Variants of a minibinder against a Halobaculum tetratricopeptide repeat protein

The target is a tetratricopeptide repeat-containing protein from Halobaculum.

Target sequence: MPDDEDDATDPTGLPAPAAPDDHPADVESALTHLVKSARDAVREGRPDEAVAAVDTARTVARNKLPDGAWAERIVHGCDRVADLAADDPPVAIEYLDAMRRRLP

Starting binder sequence: PDHGAPIRELERLLKKIAASKLSEEDKRVFSKLVRQFIVKYSWLVSELESAEAKGDKAAAEEILAKMEIVQKKAAELIAKINSIINA

A model of the two together, with the target as the first chain:
């Protein structure tokens, strides 16, 4: 999958950290799939499925990504989605969309 | 310092937007901008906490500077949205 350069409009004016160049493509693909699955589940009103998907994504990120700001961002985003999927779907989706911009 | 306070202020603004007389399109556009600030600031707080736990003072200083930039822009956004709601 192609790398997603950070060229999206960001109203805060701060650049987002880039994904590390050296993480394996199969890990990126797995995370992309899980984030998309969680987003679909939130949009469809299935928060338990969204939580399961981000719990898996968090585990993959902790186990397979190098330590660093990008991995920490993914883990934090997964935790926020798990807290918000039922209670505040639009904010949960915003976390998922921001995570996806850093994935292929 | 209470790094959660800016997020709580933005969350209050989301409720104000939802309860306002703005068009549905304006509610969607403004709410999305506010949510983008919430997400960005939340990540900076998480990164700051991590840098402080590691004792990495240089990283913490860089993150605090970024948090100040986001807070200034958030204050501008809050003021603009309030002005529009009250118009």
């Amino acid at each position: 999958m192609p790398d997603d350069e950070d060229d999206a409009t960001d109203p805060t004016g701060l650049p987002a950290p880039a994904a590390p160049d050296d993480h394996p493509a199969d890990v990126e693909s797995a995370l992309t799939h899980l984030v998309k699955s969680a987003r679909d589940a939130v949009r469809e009103g299935r928060p338990d499925e969204a939580v399961a998907a981000v719990d898996t994504a968090r585990t993959v990120a902790r186990n397979k990504l190098p330590d660093g700001a990008w991995a920490e961002r993914i883990v934090h985003g997964c935790d926020r989605v798990a807290d918000l999927a039922a209670d505040d779907p639009p904010v949960a989706i915003e976390y998922l969309d921001a995570m996806r911009r850093r994935l292929p | 310092p209470d790094h959660g306070a800016p997020i709580r202020e933005l969350e209050r603004l989301l409720k104000k937007i939802a309860a306002s007389k703005l068009s549905e399109e304006d509610k969607r556009v403004f709410s999305k901008l506010v949510r983008q600030f919430i997400v960005k600031y939340s990540w900076l707080v998480s990164e700051l906490e991590s840098a402080e736990a590691k004792g990495d003072k240089a990283a913490a200083e860089e993150i605090l500077a970024k948090m100040e930039i986001v807070q200034k822009k958030a204050a501008e956004l809050i003021a603009k949205i309030n002005s529009i709601i009250n118009a």

All structures and binding outcomes here are computed rather than measured, and may be mistaken.

The first mutant makes two changes in binder helix 2, R35A and S42R. R35 lies against target P90, V91 and E94, and S42 hydrogen bonds to target H76 and Y95. The mutant ranks far worse than the start, and the model finds no reliable placement for it. Alanine gives up most of the contact surface at 35, while arginine may be too large at 42; either could be responsible.

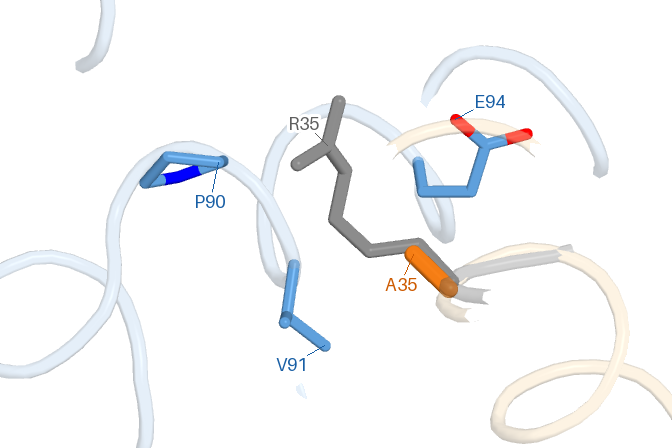
R35A overlaid on the earlier pose near target P90, V91 and E94, with the old side chain gray, the new one orange and target residues blue. Throughout, dashed lines are the polar contacts of just the one model drawn; only those that persist from model to model count as bonds in the text.

Next come K40N in helix 2 and K73L in helix 3. Binder K40 forms a salt bridge with target D10 and touches target L14, while binder K73 grazes target T12. This pair ranks worse. N40 hydrogen bonds to D10, L73 rests on T12, and binder K32 gains a salt bridge to target D97. These contacts may not repay the loss of the charge pair and nonpolar contact at 40.

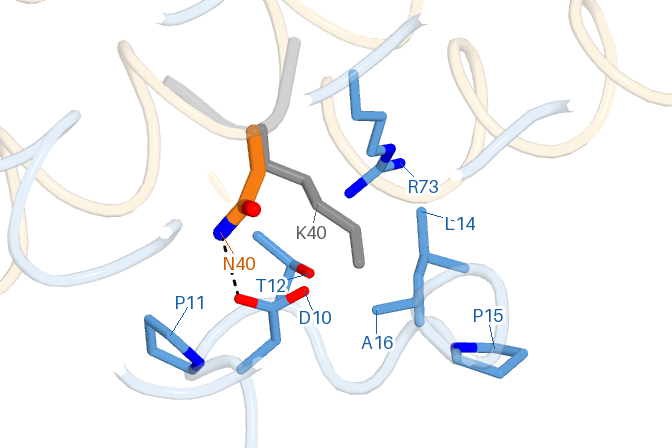
K40N beside target D10, P11, T12 and L14.

V39N is paired with K73Y. Binder V39, in helix 2, sits against target E94 and Y95, and K73 has only its light contact with target T12. By the model, this mutant is far less likely to bind, and its position on the target is uncertain. A plausible cause is burying a polar amide where valine offered a nonpolar surface, though the tyrosine may contribute.

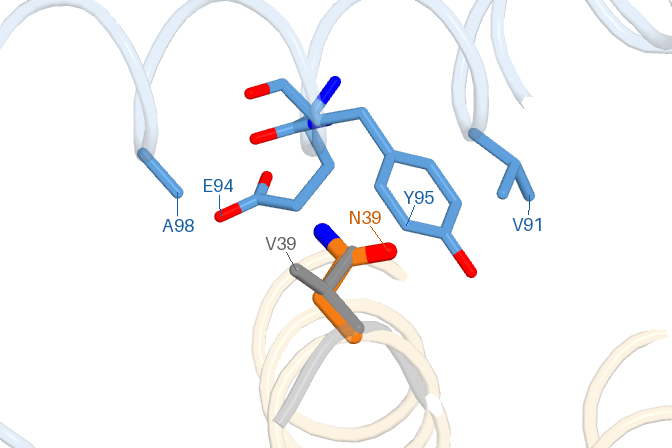
V39N overlaid on the earlier pose among target V91, E94, Y95 and A98.

K32R and W43V both fall in helix 2. Binder K32 makes a salt bridge with target E94. W43 hydrogen bonds to the backbone of target R73 and lies against target R73, H76, A98 and M99. The ranking is far worse, with no dependable complex. Since arginine keeps the charge at 32, suspicion falls mainly on valine, which can supply neither the broad surface nor the hydrogen bond of an indole.

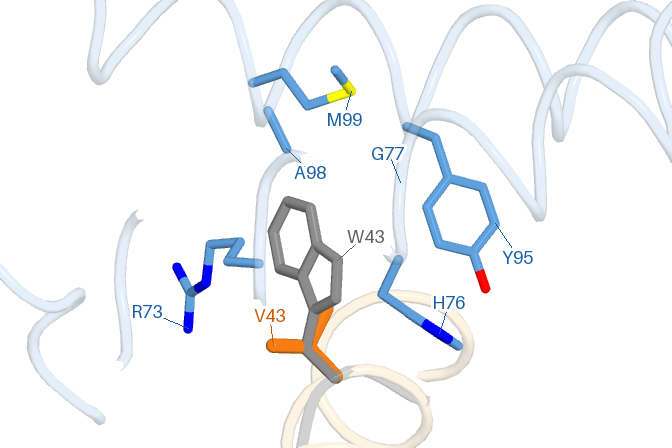
W43V overlaid on the earlier pose with target R73, H76, A98 and M99.

R35F comes with K66S. Binder R35 covers target P90, V91 and E94, whereas K66, in helix 3, has no regular partner. The mutant ranks far worse and cannot be placed with confidence. A rigid ring may be a poor substitute for a flexible, positive side chain beside acidic E94, although the two changes are not separated.

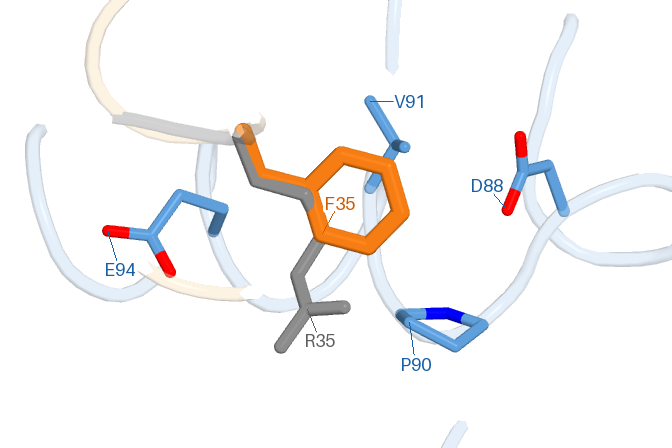
R35F overlaid on the earlier pose near target D88, P90, V91 and E94.

The next changes are L33T and S42D, in helix 2. Binder L33 touches target P11, and S42 hydrogen bonds to target H76 and Y95. This mutant ranks better and becomes the best design so far, so both changes are carried forward. T33 makes no lasting contact. D42 keeps both hydrogen bonds, fits against H76 as well as Y95, and adds a salt bridge to target R80, while binder W43 now also reaches target G77 and L103. The new charge pair is the likeliest explanation, but no mutant tests it alone.

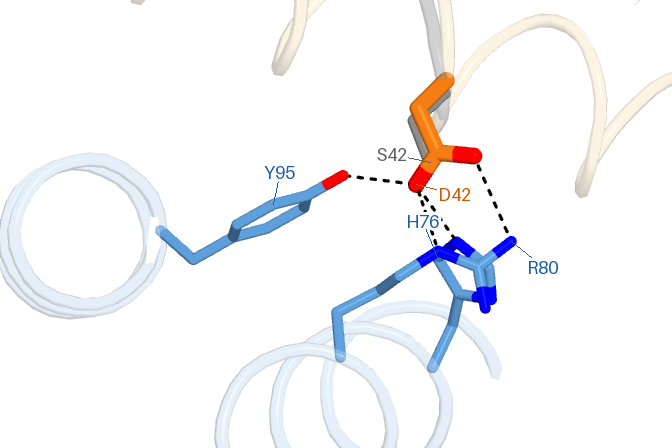
S42D with target H76, R80 and Y95.

F37Y in helix 2 is combined with K66Q in helix 3. In the best design so far, neither binder residue touches the target consistently. The ranking is about level, and neither change is kept. Y37 hydrogen bonds to the backbone of target P11 and lies against P11 and T12. Binder K40 picks up target L14, while W43 loses target L103. Extra contacts near the target's N-terminus seem to bring little net benefit.

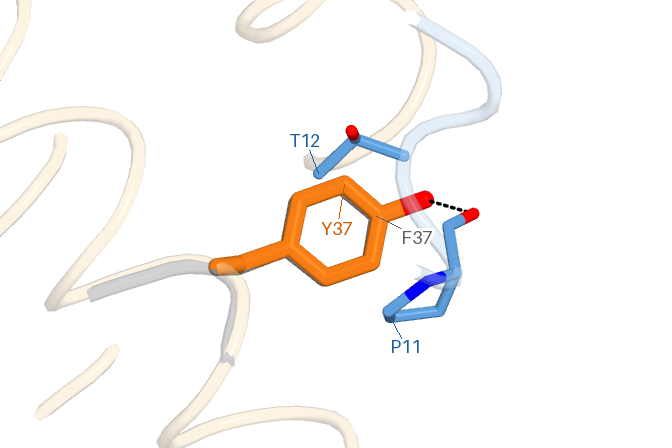
F37Y beside target P11 and T12.

V39F and D42L sit a turn apart on helix 2. Binder V39 contacts target E94 and Y95, and D42 engages target H76, R80 and Y95. The model rates binding as far less likely and gives no trustworthy arrangement. Leucine cannot make the polar bonds of aspartate, and phenylalanine may overfill the space at 39.

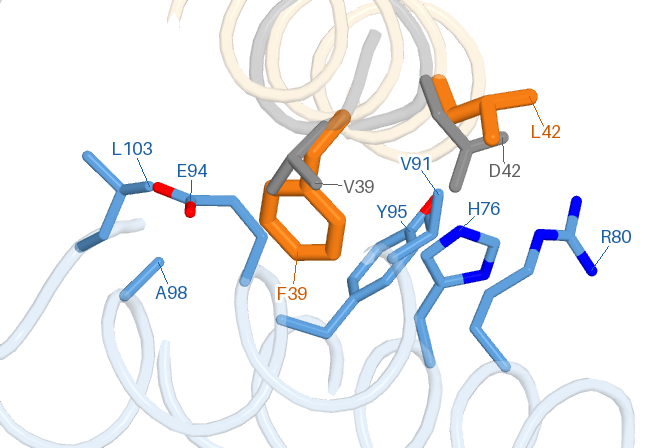
V39F and D42L overlaid on the earlier pose with target H76, R80, E94 and Y95.

Another helix 2 mutant carries L44F and E47G. Binder L44 has no stable target contact, and E47 forms a salt bridge with target R73. It ranks about the same and is not retained. Neither new residue engages the target, and binder W43 loses target L103. The salt bridge appears dispensable, perhaps because water competes well for those charges.

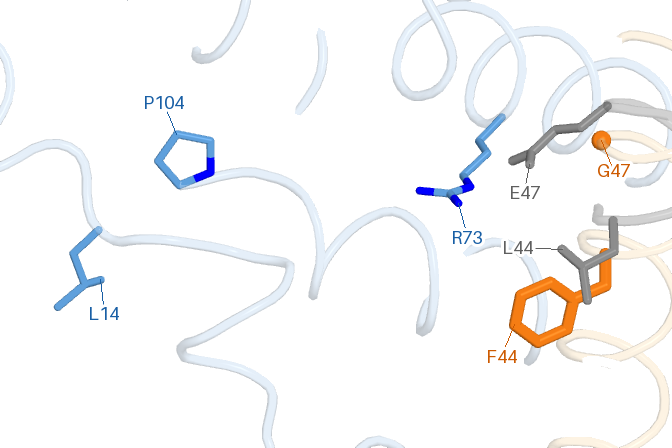
E47G and L44F with target L14, R73 and P104.

W43M is tried with V70L. Binder W43 spans target R73, H76, G77, Y95, A98, M99 and L103, while V70, in helix 3, now has no consistent contact. The ranking hardly moves, and the best design so far stands. M43 touches only Y95 and A98, L70 finds no partner, and the binder shifts. Target E72 now hydrogen bonds to binder S46 in place of S50, which still touches it, and loses its salt bridge to binder K54. Long, flexible methionine may fill enough of the site where valine could not, though valine was tested before D42 was present.

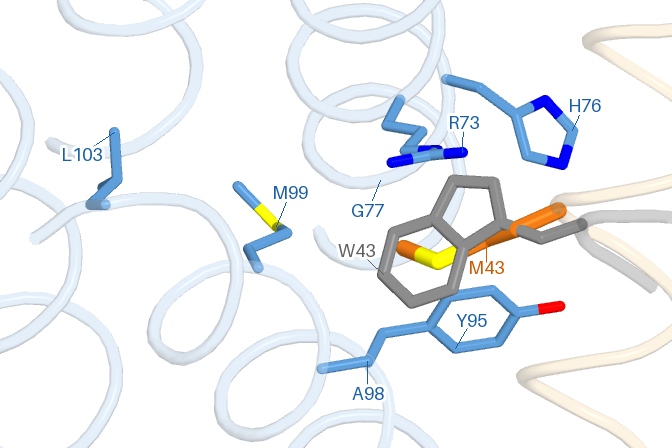
W43M among target R73, H76, Y95, A98 and M99.

L14G in helix 1 and K66A in helix 3 replace binder residues that have no persistent contact with the target. Modelled binding is about as likely as before, and the changes are left behind. Neither new residue makes a steady contact. Glycine can destabilize a helix, but no such cost is evident in this ranking.

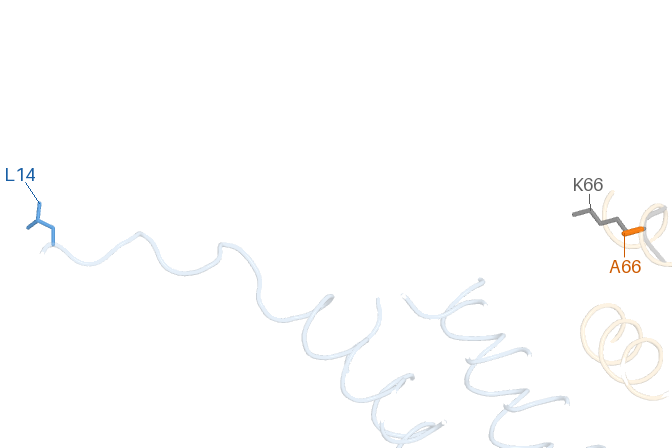
Binder change K66A near target L14.

D42T is combined with S50Q in helix 2. Binder D42 bonds to target H76, R80 and Y95, and S50 hydrogen bonds to target E72. The result ranks far worse, without a credible bound structure. Threonine removes the charge facing R80, and its branched shape may fit poorly. Charge loss is probably not the whole story, since the start has a defined interface with serine here; Q50 may also interfere.

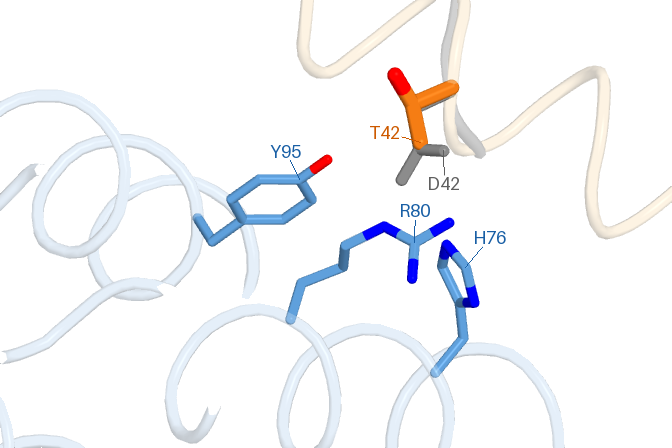
D42T overlaid on the earlier pose with target H76, R80 and Y95.

K32F and R35E alter two neighbours on helix 2. Binder K32 pairs with target E94, and R35 lies across target P90, V91 and E94. This mutant is far less likely to bind, by the model, which cannot settle on a placement. Removing two positive charges and adding a negative one probably turns attraction to E94 into repulsion.

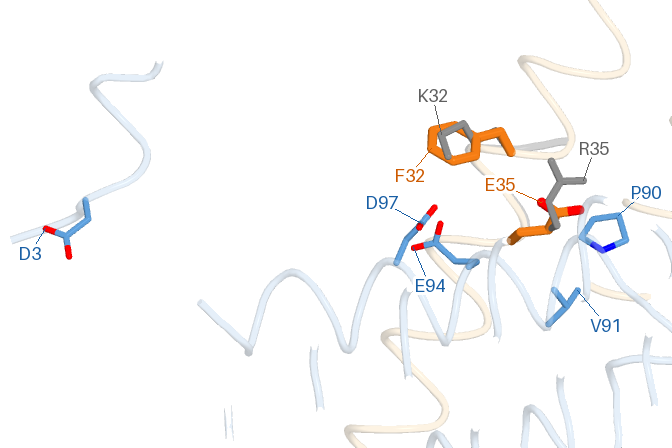
R35E and K32F overlaid on the earlier pose near target P90, V91, E94 and D97.

E47Q accompanies K73R. Binder E47 has its salt bridge to target R73, while binder K73, in helix 3, currently has no steady partner. The rank is essentially unchanged, so neither is adopted. Q47 only brushes target R73, the binder's new arginine just reaches target D3, and W43 loses target L103. As with glycine, the charge at 47 seems to matter little.

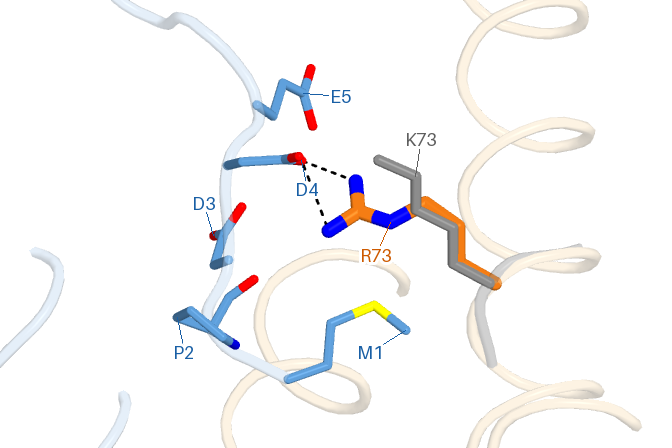
Binder change K73R near target P2, D3 and D4, with the old binder overlaid on the new pose.

E11Y in helix 1 is paired with I84A in helix 3. Neither original binder residue has a sustained target contact. The mutant ranks better, and both changes pass into the best design so far. Y11 rests against target V91, while A84 has no regular contact. The ring plausibly extends the interface over a nonpolar spot that binder R35 also touches, though an indirect effect of I84A cannot be excluded.

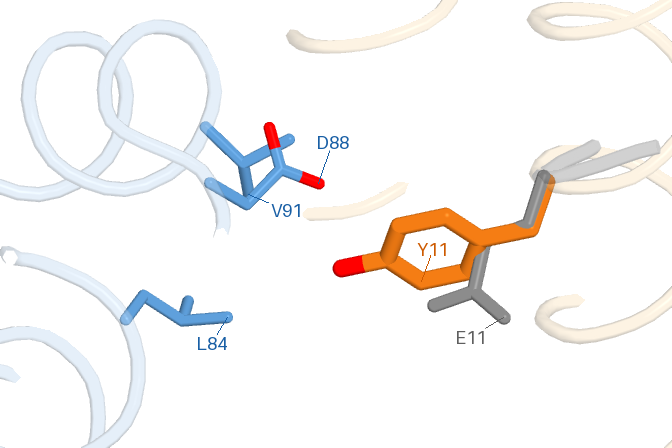
E11Y with target L84, D88 and V91.

R35F is now tried with D42A. Binder R35 still lies on target P90, V91 and E94, and D42 bonds to target H76, R80 and Y95. The mutant ranks far worse and yields no reliable complex. Alanine cannot sustain the polar network at 42, and phenylalanine at 35 also featured in an earlier large drop, so both may contribute.

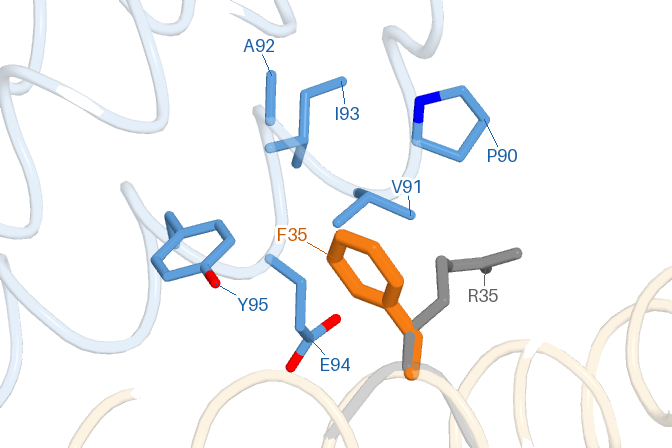
R35F overlaid on the earlier pose beside target P90, V91, E94 and Y95.

The best design overall carries E11Y, L33T, S42D and I84A. It ranks far better than the start, and its interface is predicted with confidence.

Final binder sequence: PDHGAPIRELYRLLKKIAASKLSEEDKRVFSKTVRQFIVKYDWLVSELESAEAKGDKAAAEEILAKMEIVQKKAAELIAKINSAINA

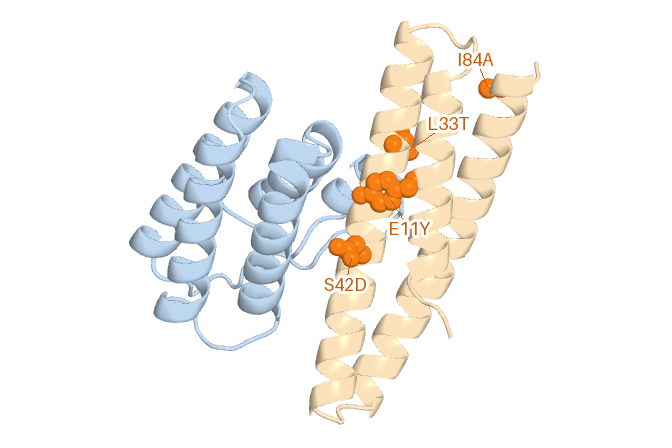
The final complex, with the target pale blue, the binder pale orange and side chains that differ from the start as orange spheres.

Against this target, the predictions favor an interface carried by binder helix 2. They favor aspartate at 42, facing target H76, R80 and Y95, and a large hydrophobic residue at 43, by target Y95 and A98, where tryptophan has the broadest contact and methionine appears tolerated. They also favor positive side chains at 32 and 35 near target E94, a compact nonpolar valine at 39, and probably a tyrosine at 11 in helix 1 to cover target V91. Binder positions 37, 44, 47 and 66 look more permissive. Because the changes came in pairs, each preference is an inference. The predictions argue against negative charge beside target E94, alanine or phenylalanine at 35, a polar or bulky residue at 39, a short branched one at 43, and a positive, nonpolar or threonine side chain at 42.